# Side-chain changes in a nanobody against a bacterial XXXCH domain-containing protein

A lone tyrosine stands near the end of the target sequence, which comes from a bacterial XXXCH domain-containing protein. Its aromatic ring belongs to a helical surface where acidic side chains lie among hydrophobic and small residues. The binder examined against this surface is a nanobody.

Target sequence: MDFQTLKGNMDEVFERILDKTNHGEQPELKDAQEFVRLCRLLHMQASEEWAAEAEDFAHLAEKFLQVLKEDDLQESIVIVESLDAAKDYCHRMFSL

Starting nanobody: QVQLVESGGGLVQAGGSLRLSCAASGSSISYGDTGWYRQAPGKQRELVAAISILGDLNYADSVKGRFTISRDNAKNTVYLQMNSLKPGDTAVYYCNLARIYRREPEDYWGQGTQVTVSS

Predicted complex (target, then binder):
């Protein structure tokens, strides 16, 4: 999967997740699983310049999935907000 | 309720070392930026060292090469190793967690730990 397609798929899935949490609703488990899968692919493609950041991002996404499986909506919302902030950080620092 | 508790401050001779710890509860330190700030009498609080949400490190010029910030996500703790201490490092050191909560930026601060470096 090329980088632009991967990035587009991640954006689409994450927007669904963020929309749910912005309305105080539980994200779909399938969307969280897909987002984690895409984050792991991103890490595998990452150049040395940002590989460590991609790894930390994937770990945060994995924590989100773990907390979601435990049915902790409040913690899920907090982690999604953290993922959103981390995404903005990557865009600023790496011009992605 | 988010709480940050600093420890490890004290009195040390110039050239000595101290290690500060910041134990967090009520939030994971991985959810935002973490860092150490300091405030000397009569001065504004200034950044000493920070770890971004994705693990990138930033240091004030005055401490580069002498101080090392690190974190242990499993222990939910942030550390500051301070080597080659100078009298100018004397200050109250504060731990900070900066995250987004309910779409608003939130800053959490510890109570501070005093570091005094004698000449």
């Amino acid at each position: 999967m090329d980088f632009q397609t991967l990035k587009g798929n991640m954006d689409e899935v994450f927007e669904r997740i963020l929309d749910k949490t912005n309305h105080g609703e539980q994200p779909e488990l399938k969307d969280a699983q897909e987002f984690v899968r895409l984050c792991r692919l991103l890490h595998m493609q990452a150049s040395e310049e940002w590989a460590a950041e991609a790894e930390d991002f994937a770990h945060l996404a994995e924590k989100f999935l773990q907390v979601l499986k435990e049915d902790d909506l409040q913690e899920s919302i907090v982690i999604v907000e953290s993922l959103d902030a981390a995404k903005d950080y990557c865009h600023r620092m790496f011009s992605l | 309720q988010v709480q940050l508790v600093e420890s490890g401050g004290g009195l040390v001779q110039a050239g000595g070392s101290l290690r500060l710890s910041c134990a967090a509860s009520g939030s994971s330190i991985s959810y935002g930026d973490t860092g150490w700030y300091r405030q000397a009498p009569g001065k504004q609080r200034e950044l000493v060292a920070a770890i971004s949400i994705l693990g990138d490190l930033n240091y004030a010029d005055s401490v580069k090469g002498r101080f090392t910030i690190s974190r242990d996500n499993a222990k939910n703790t942030v550390y500051l190793q301070m080597n080659s201490l100078k009298p100018g490092d004397t200050a109250v050191y504060y731990c900070n967690l900066a995250r987004i909560y309910r779409r608003e930026p939130e800053d959490y601060w510890g109570q501070g730990t005093q570091v005094t470096v004698s000449s």

All structures and binding effects described here are computational estimates that await testing in the laboratory. Residues are numbered sequentially along each chain, without an antibody numbering scheme.

In the starting model, all three binding loops meet the target. Tyr31 of CDR1 lies on a largely hydrophobic patch, CDR2 gathers around target Ala86 and Tyr89, and CDR3 runs past target Glu81. Framework Arg71 forms a salt bridge with target Asp56. Each step makes one change to the current lead, the best design up to that point, and is judged against it.

## Step 1: Y31I

Y31I, in CDR1, is predicted to be severely damaging. Tyr31 rests against target Leu60, Glu75, Val78 and Ile79, with a hydrogen bond to Glu75 and a backbone hydrogen bond to Ser82. The isoleucine variant cannot be placed reliably on the target. Isoleucine is hydrophobic, but it lacks the hydroxyl and is probably too short to span this patch.

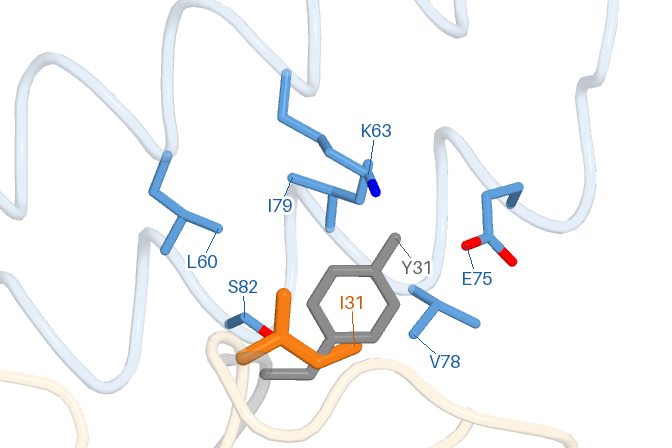
Y31I laid onto the earlier pose, with the old side chain gray, the new one orange, and target residues including Leu60, Glu75 and Ile79 blue. The close-ups each come from a single predicted structure, whose polar contacts are dashed; a bond that most other predictions lack is treated as absent in the text.

## Step 2: G55R

The CDR2 change G55R is predicted to be tolerated, without a clear benefit. Gly55 only grazes target Asp56, whereas arginine packs against it and forms a salt bridge. Other contacts shift both ways: binder Tyr31 gains target Lys63, for example, while binder Leu54 loses target Phe57. Such losses may offset the new charge pair, and glycine stays.

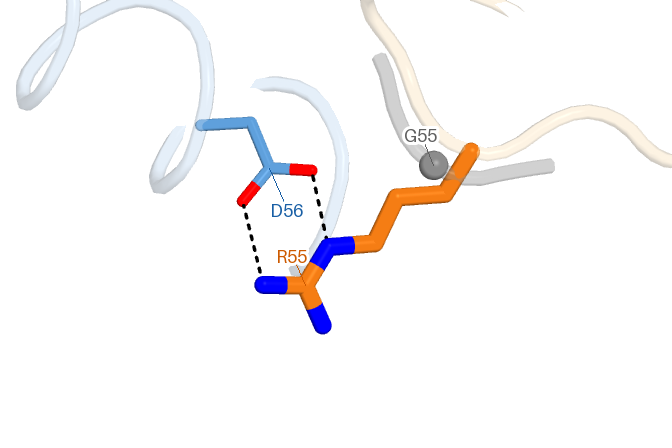
G55R beside target Asp56.

## Step 3: L54I

With L54I in CDR2, the nanobody is less likely to bind, by the model. Leu54 nestles among target Glu53, Asp56, Phe57, Ala86 and Tyr89, but its isomer yields no dependable pose. Because the two are alike in size and hydrophobicity, the likely problem is shape, with isoleucine branching closer to the backbone.

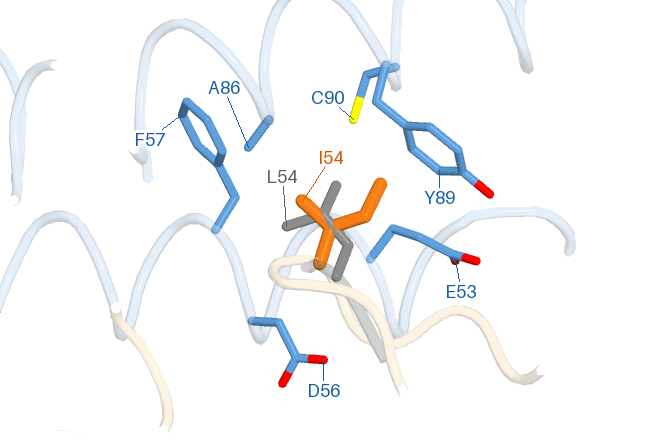
L54I among target Glu53, Asp56, Phe57, Ala86 and Tyr89.

## Step 4: R102E

R102E, a charge reversal in CDR3, is far inferior by the score. Arg102 uses its backbone to hydrogen-bond with target Glu81, and the variant's position on the target is uncertain. Glutamate could make the same backbone bond in principle, so repulsion from the acidic surface is a plausible cause.

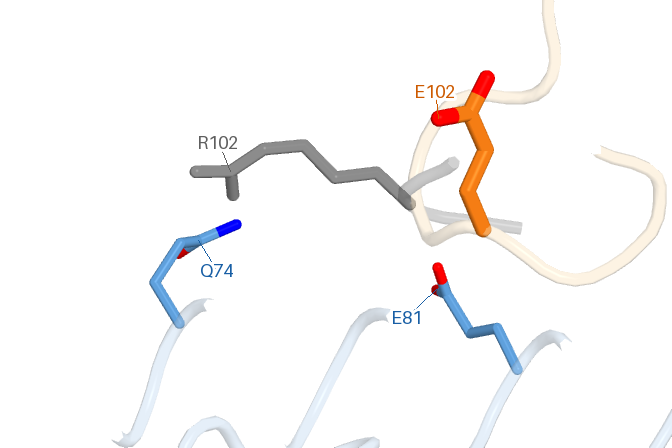
R102E laid onto the earlier pose, with target Gln74 and Glu81.

## Step 5: I100R

By the model, I100R leaves the nanobody much less likely to bind. Ile100 of CDR3 packs against target Glu81, and no convincing complex emerges with arginine. A positive charge might seem suited to that neighbor, but the long side chain may not fit where the loop meets the helix.

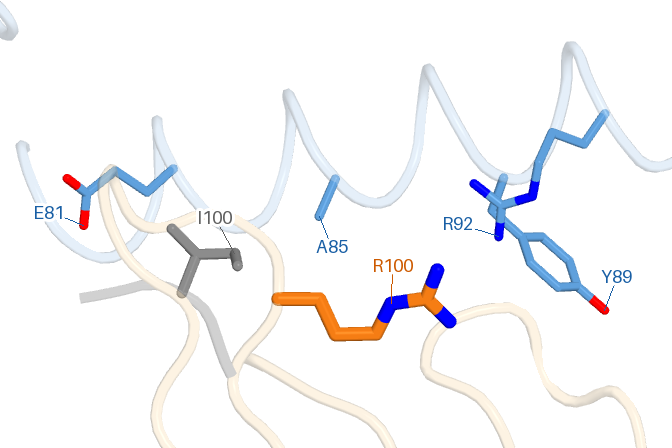
I100R superimposed on the earlier pose, with target Glu81, Ala85, Tyr89 and Arg92.

## Step 6: S30G

S30G, in CDR1, is predicted to be damaging. Ser30 merely brushes target Leu60, yet the glycine variant has no well-defined pose. So faint a contact does not explain the result, although extra flexibility beside binder Tyr31 could contribute. The starting design remains the current lead.

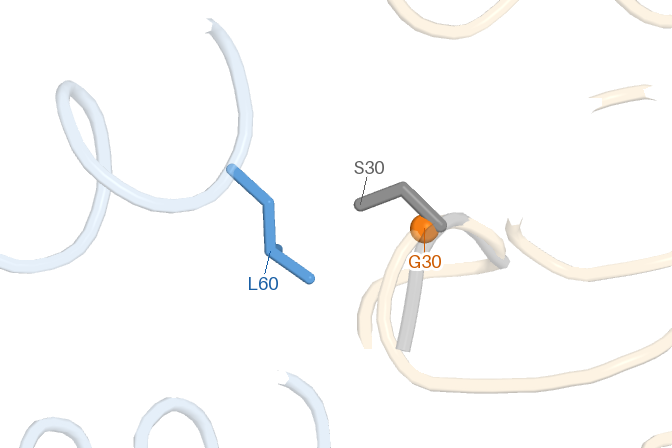
S30G laid onto the earlier pose near target Leu60.

## Step 7: Y101Q

Y101Q is predicted to be advantageous, and the variant becomes the current lead. In CDR3, Tyr101 hydrogen-bonds to target Gln74 and lies against Val78, while glutamine only skims Glu81. The contacts do not account for the gain, since interactions are given up. The loop may simply settle more easily without the bulky ring.

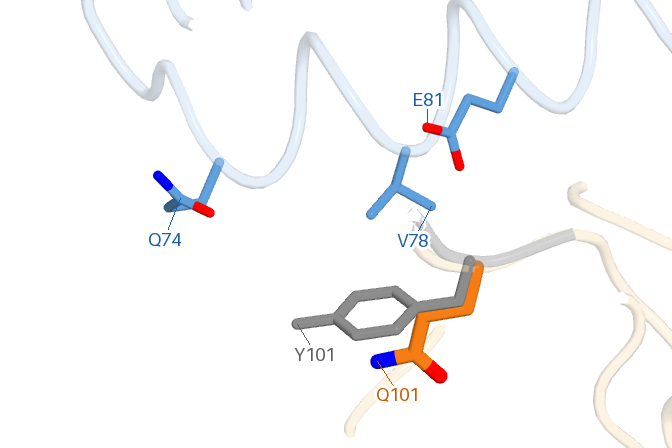
Y101Q with target Gln74, Val78 and Glu81.

## Step 8: R103G

R103G, also in CDR3, is superior by the score and is carried forward with Y101Q. Arg103 hydrogen-bonds to target Asn22 and Glu81 in the starting design, but in the lead carrying Gln101 it hardly reaches either. Glycine keeps only a marginal contact with Glu81. Shedding a long, little-used side chain, or allowing the backbone to turn more freely, may be what helps.

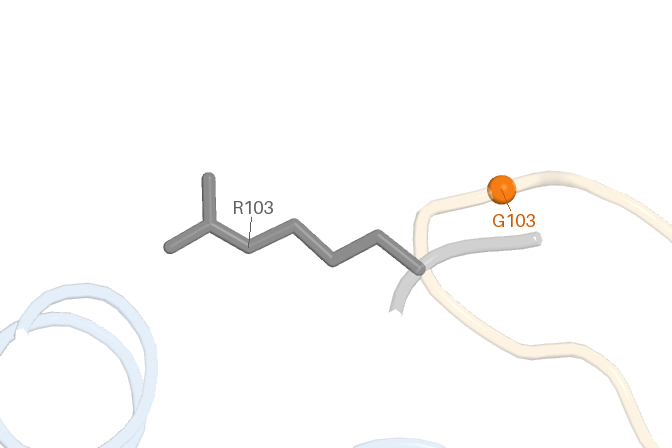
R103G with the old binder laid onto the new pose and no target residue near enough to be drawn.

## Step 9: I100N

I100N is about level with the current lead by the score and is not adopted. Binder Ile100 now packs against target Ala85, whereas asparagine makes only glancing contact with Glu81 and Ala85. This suggests that isoleucine's hydrophobic packing contributes little, and that a polar residue of modest size can be accommodated.

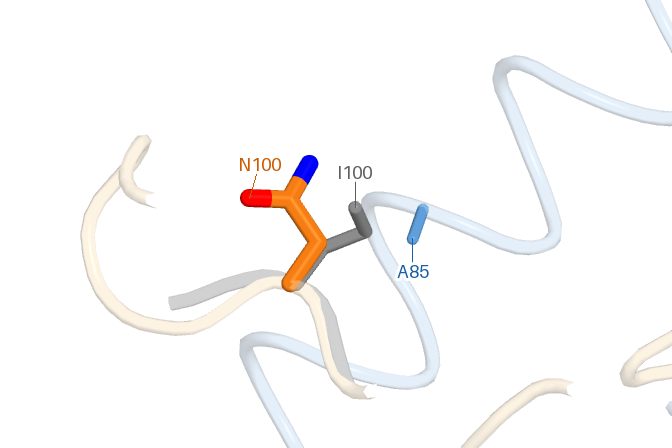
I100N next to target Ala85.

## Step 10: I100P

I100P makes the nanobody more likely to bind, by the model, and joins the current lead. Proline keeps the contact with target Ala85 and adds one with Ser82. Binder Arg102 gains packing and a hydrogen bond with target Asn22, while binder Ser52 and Ile53 lose their packing against target Tyr89 and Ala86, respectively. Proline's compact ring restricts the backbone and may hold CDR3 in a shape that suits these small target residues.

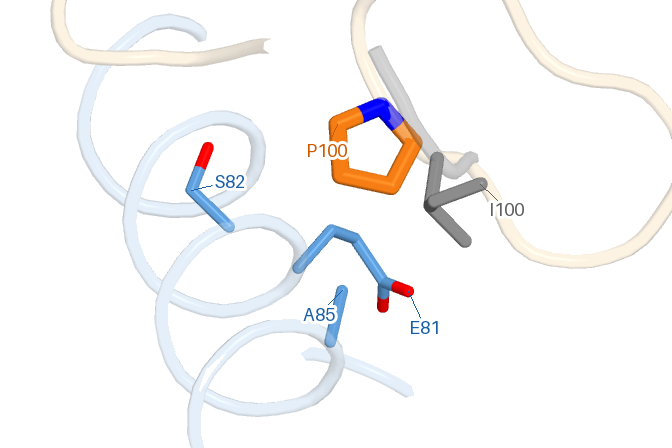
I100P with target Glu81, Ser82 and Ala85.

## Step 11: I53V

The CDR2 change I53V is inferior by the score. Ile53 sits against target Ser82, while valine, one carbon smaller, loses that packing and only brushes target Asp56, Leu60 and Ala86. The extra reach of isoleucine appears to close a gap at the helix surface.

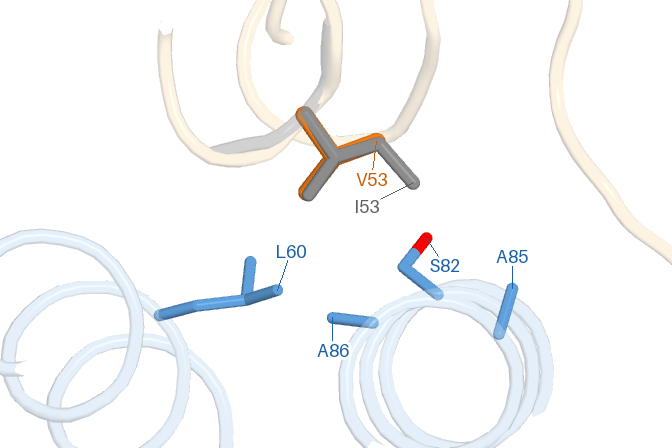
I53V with target Leu60, Ser82, Ala85 and Ala86.

## Step 12: I53H

At the same position, I53H is predicted to be strongly damaging. Isoleucine's packing against target Ser82 gives way to a complex that cannot be modelled with confidence. Histidine is flatter and more polar, and together with the valine result this points to a preference for an aliphatic side chain of isoleucine's size.

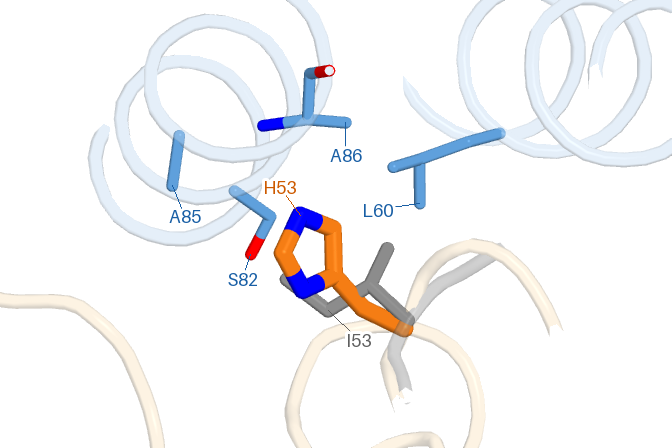
I53H placed on the earlier pose, with target Leu60, Ser82, Ala85 and Ala86.

## Step 13: L54Y

The L54Y variant is far less likely to bind, by the model. In the current lead, Leu54 still contacts target Glu53, Asp56, Phe57, Ala86 and Tyr89, and with tyrosine no reliable arrangement is found. Aromatic neighbors can favor another ring, but this space is probably too confined to admit one.

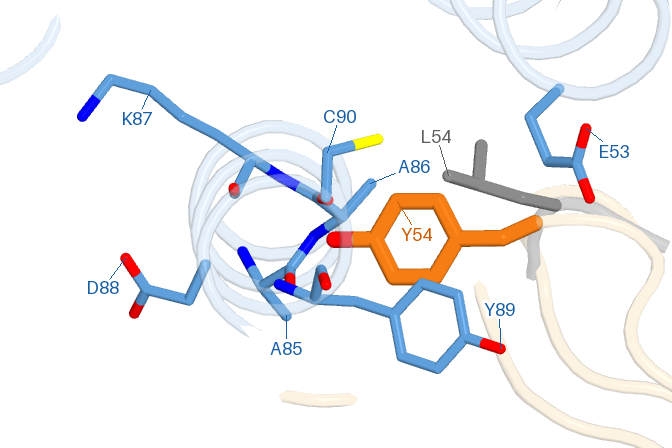
L54Y laid onto the earlier pose, with target residues including Glu53, Ala86, Tyr89 and Cys90.

## Step 14: Q101Y

Q101Y, which restores the original CDR3 residue, is predicted to be damaging. Both side chains scarcely touch target Glu81, so the visible differences lie elsewhere. Binder Arg102 loses its hydrogen bond and packing with target Asn22, although binder Ile53 regains target Ala86. As in step 7, tyrosine may affect how the whole loop sits, and glutamine is retained.

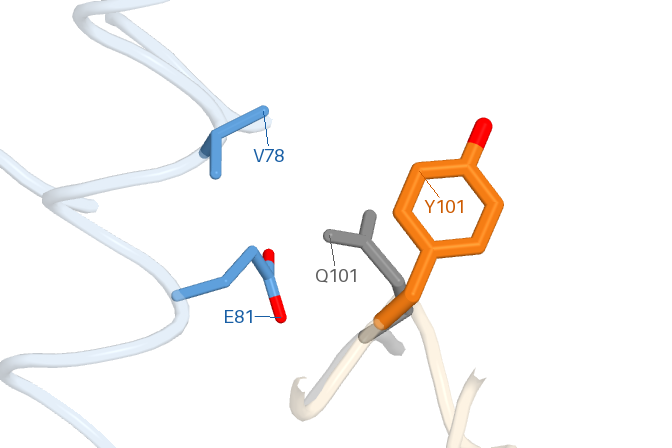
Q101Y near target Val78 and Glu81.

## Step 15: Y31F

By the score, Y31F is greatly inferior to the current lead. Binder Tyr31 holds its original contacts and now also lies against target Lys63, whereas phenylalanine gives no trustworthy pose. The only chemical difference is the hydroxyl, which suggests that the hydrogen bond to target Glu75 is important for seating CDR1.

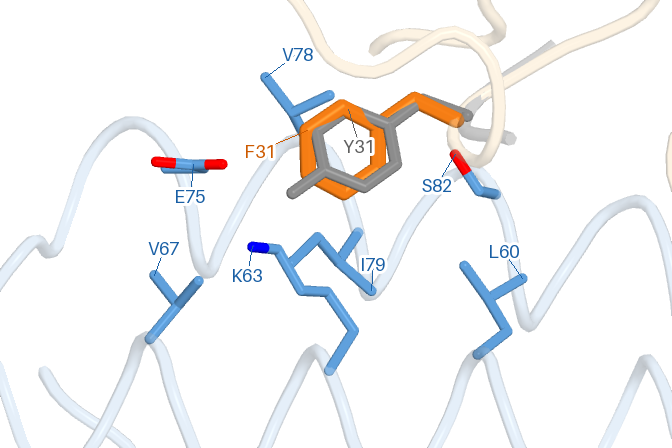
Y31F superimposed on the earlier pose, with target residues including Leu60, Lys63, Glu75 and Ile79.

## Step 16: L54D

L54D is predicted to be highly damaging. Leucine's packing around target Phe57, Ala86 and Tyr89 is replaced by an uncertain pose. Aspartate would bring a charge into this partly hydrophobic space, close to the like charges of target Glu53 and Asp56. Lost packing and repulsion probably both contribute.

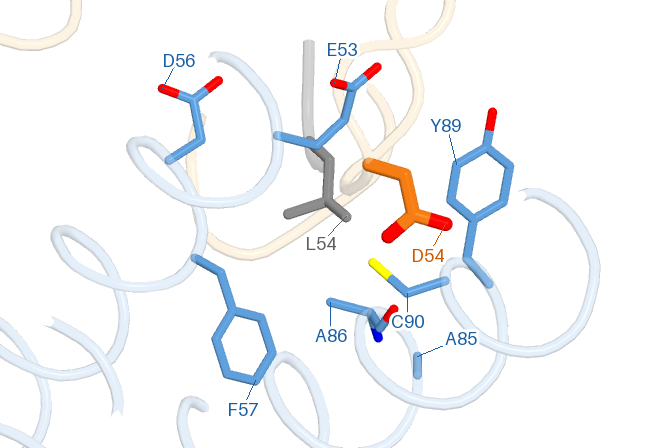
L54D laid onto the earlier pose, with target residues including Glu53, Asp56, Phe57 and Tyr89.

## Step 17: Y31I

Made again alongside the altered CDR3, Y31I leaves the nanobody much less likely to bind, by the model. Tyr31 spans target Leu60, Lys63, Glu75, Val78 and Ile79, and isoleucine once more produces no settled pose. The CDR3 changes apparently cannot compensate for losing the ring and its hydrogen bond to Glu75.

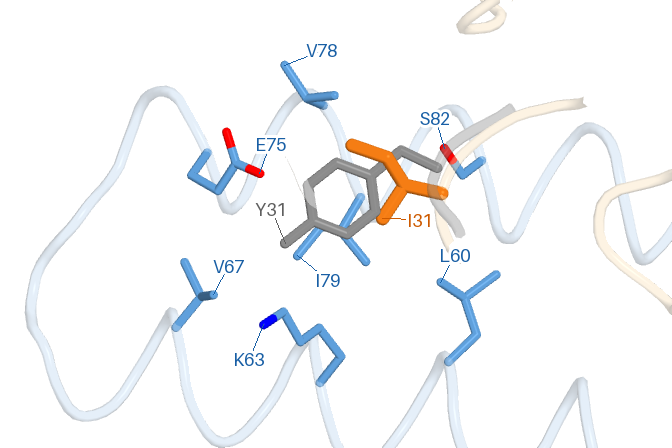
Y31I with target residues including Leu60, Lys63, Glu75, Val78 and Ile79.

## The design carrying I100P, Y101Q and R103G

The best design overall is the lead established in step 10, which is far superior to the starting nanobody by the score. Its three changes all lie in CDR3, and its interface is predicted with confidence.

Final nanobody: QVQLVESGGGLVQAGGSLRLSCAASGSSISYGDTGWYRQAPGKQRELVAAISILGDLNYADSVKGRFTISRDNAKNTVYLQMNSLKPGDTAVYYCNLARPQRGEPEDYWGQGTQVTVSS

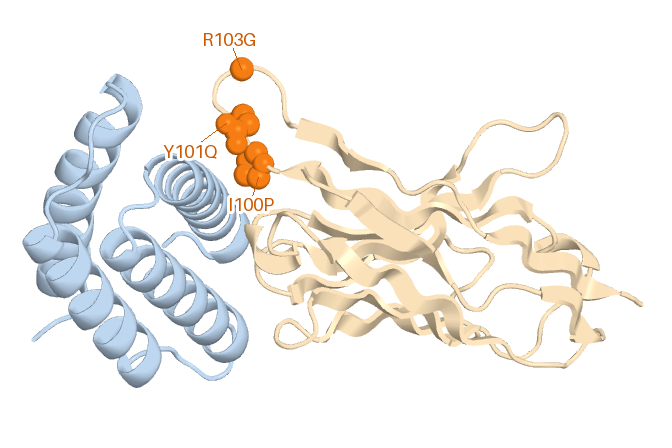
The whole final complex, with the target pale blue, the binder pale orange and the side chains that differ from the start as orange spheres.

## What the predictions favor at this site

The predictions favor keeping two anchors on the binder. Position 31 calls for tyrosine, whose ring covers target Leu60, Val78 and Ile79 while its hydroxyl can reach Glu75. Position 54 calls for leucine, fitted against target Phe57, Ala86 and Tyr89, with neighboring binder Ile53 resting on target Ser82. Two further links appear in the model but are not tested by any change: binder Asp56 hydrogen-bonds to target Tyr89, despite lying near the like charge of target Glu53, and binder Arg71 pairs with target Asp56.

In CDR3, the predictions favor proline at 100 against target Ser82 and Ala85, glutamine over tyrosine at 101, and glycine over arginine at 103. Binder Arg102 hydrogen-bonds to target Asn22 and, through its backbone, to Glu81, while binder Arg99 lies against target Val78. The shape of this loop seems to matter more than how much each side chain touches.

The changes to avoid, according to the model, are removing the hydroxyl or ring at 31, putting a shorter or polar residue at 53, and introducing beta branching, an aromatic ring or an acid at 54. Glycine at 30, arginine at 100 and glutamate at 102 are also disfavored. Although the site is acidic, added positive charge brings no predicted gain at either position tried, which suggests that close fit should take priority over charge matching.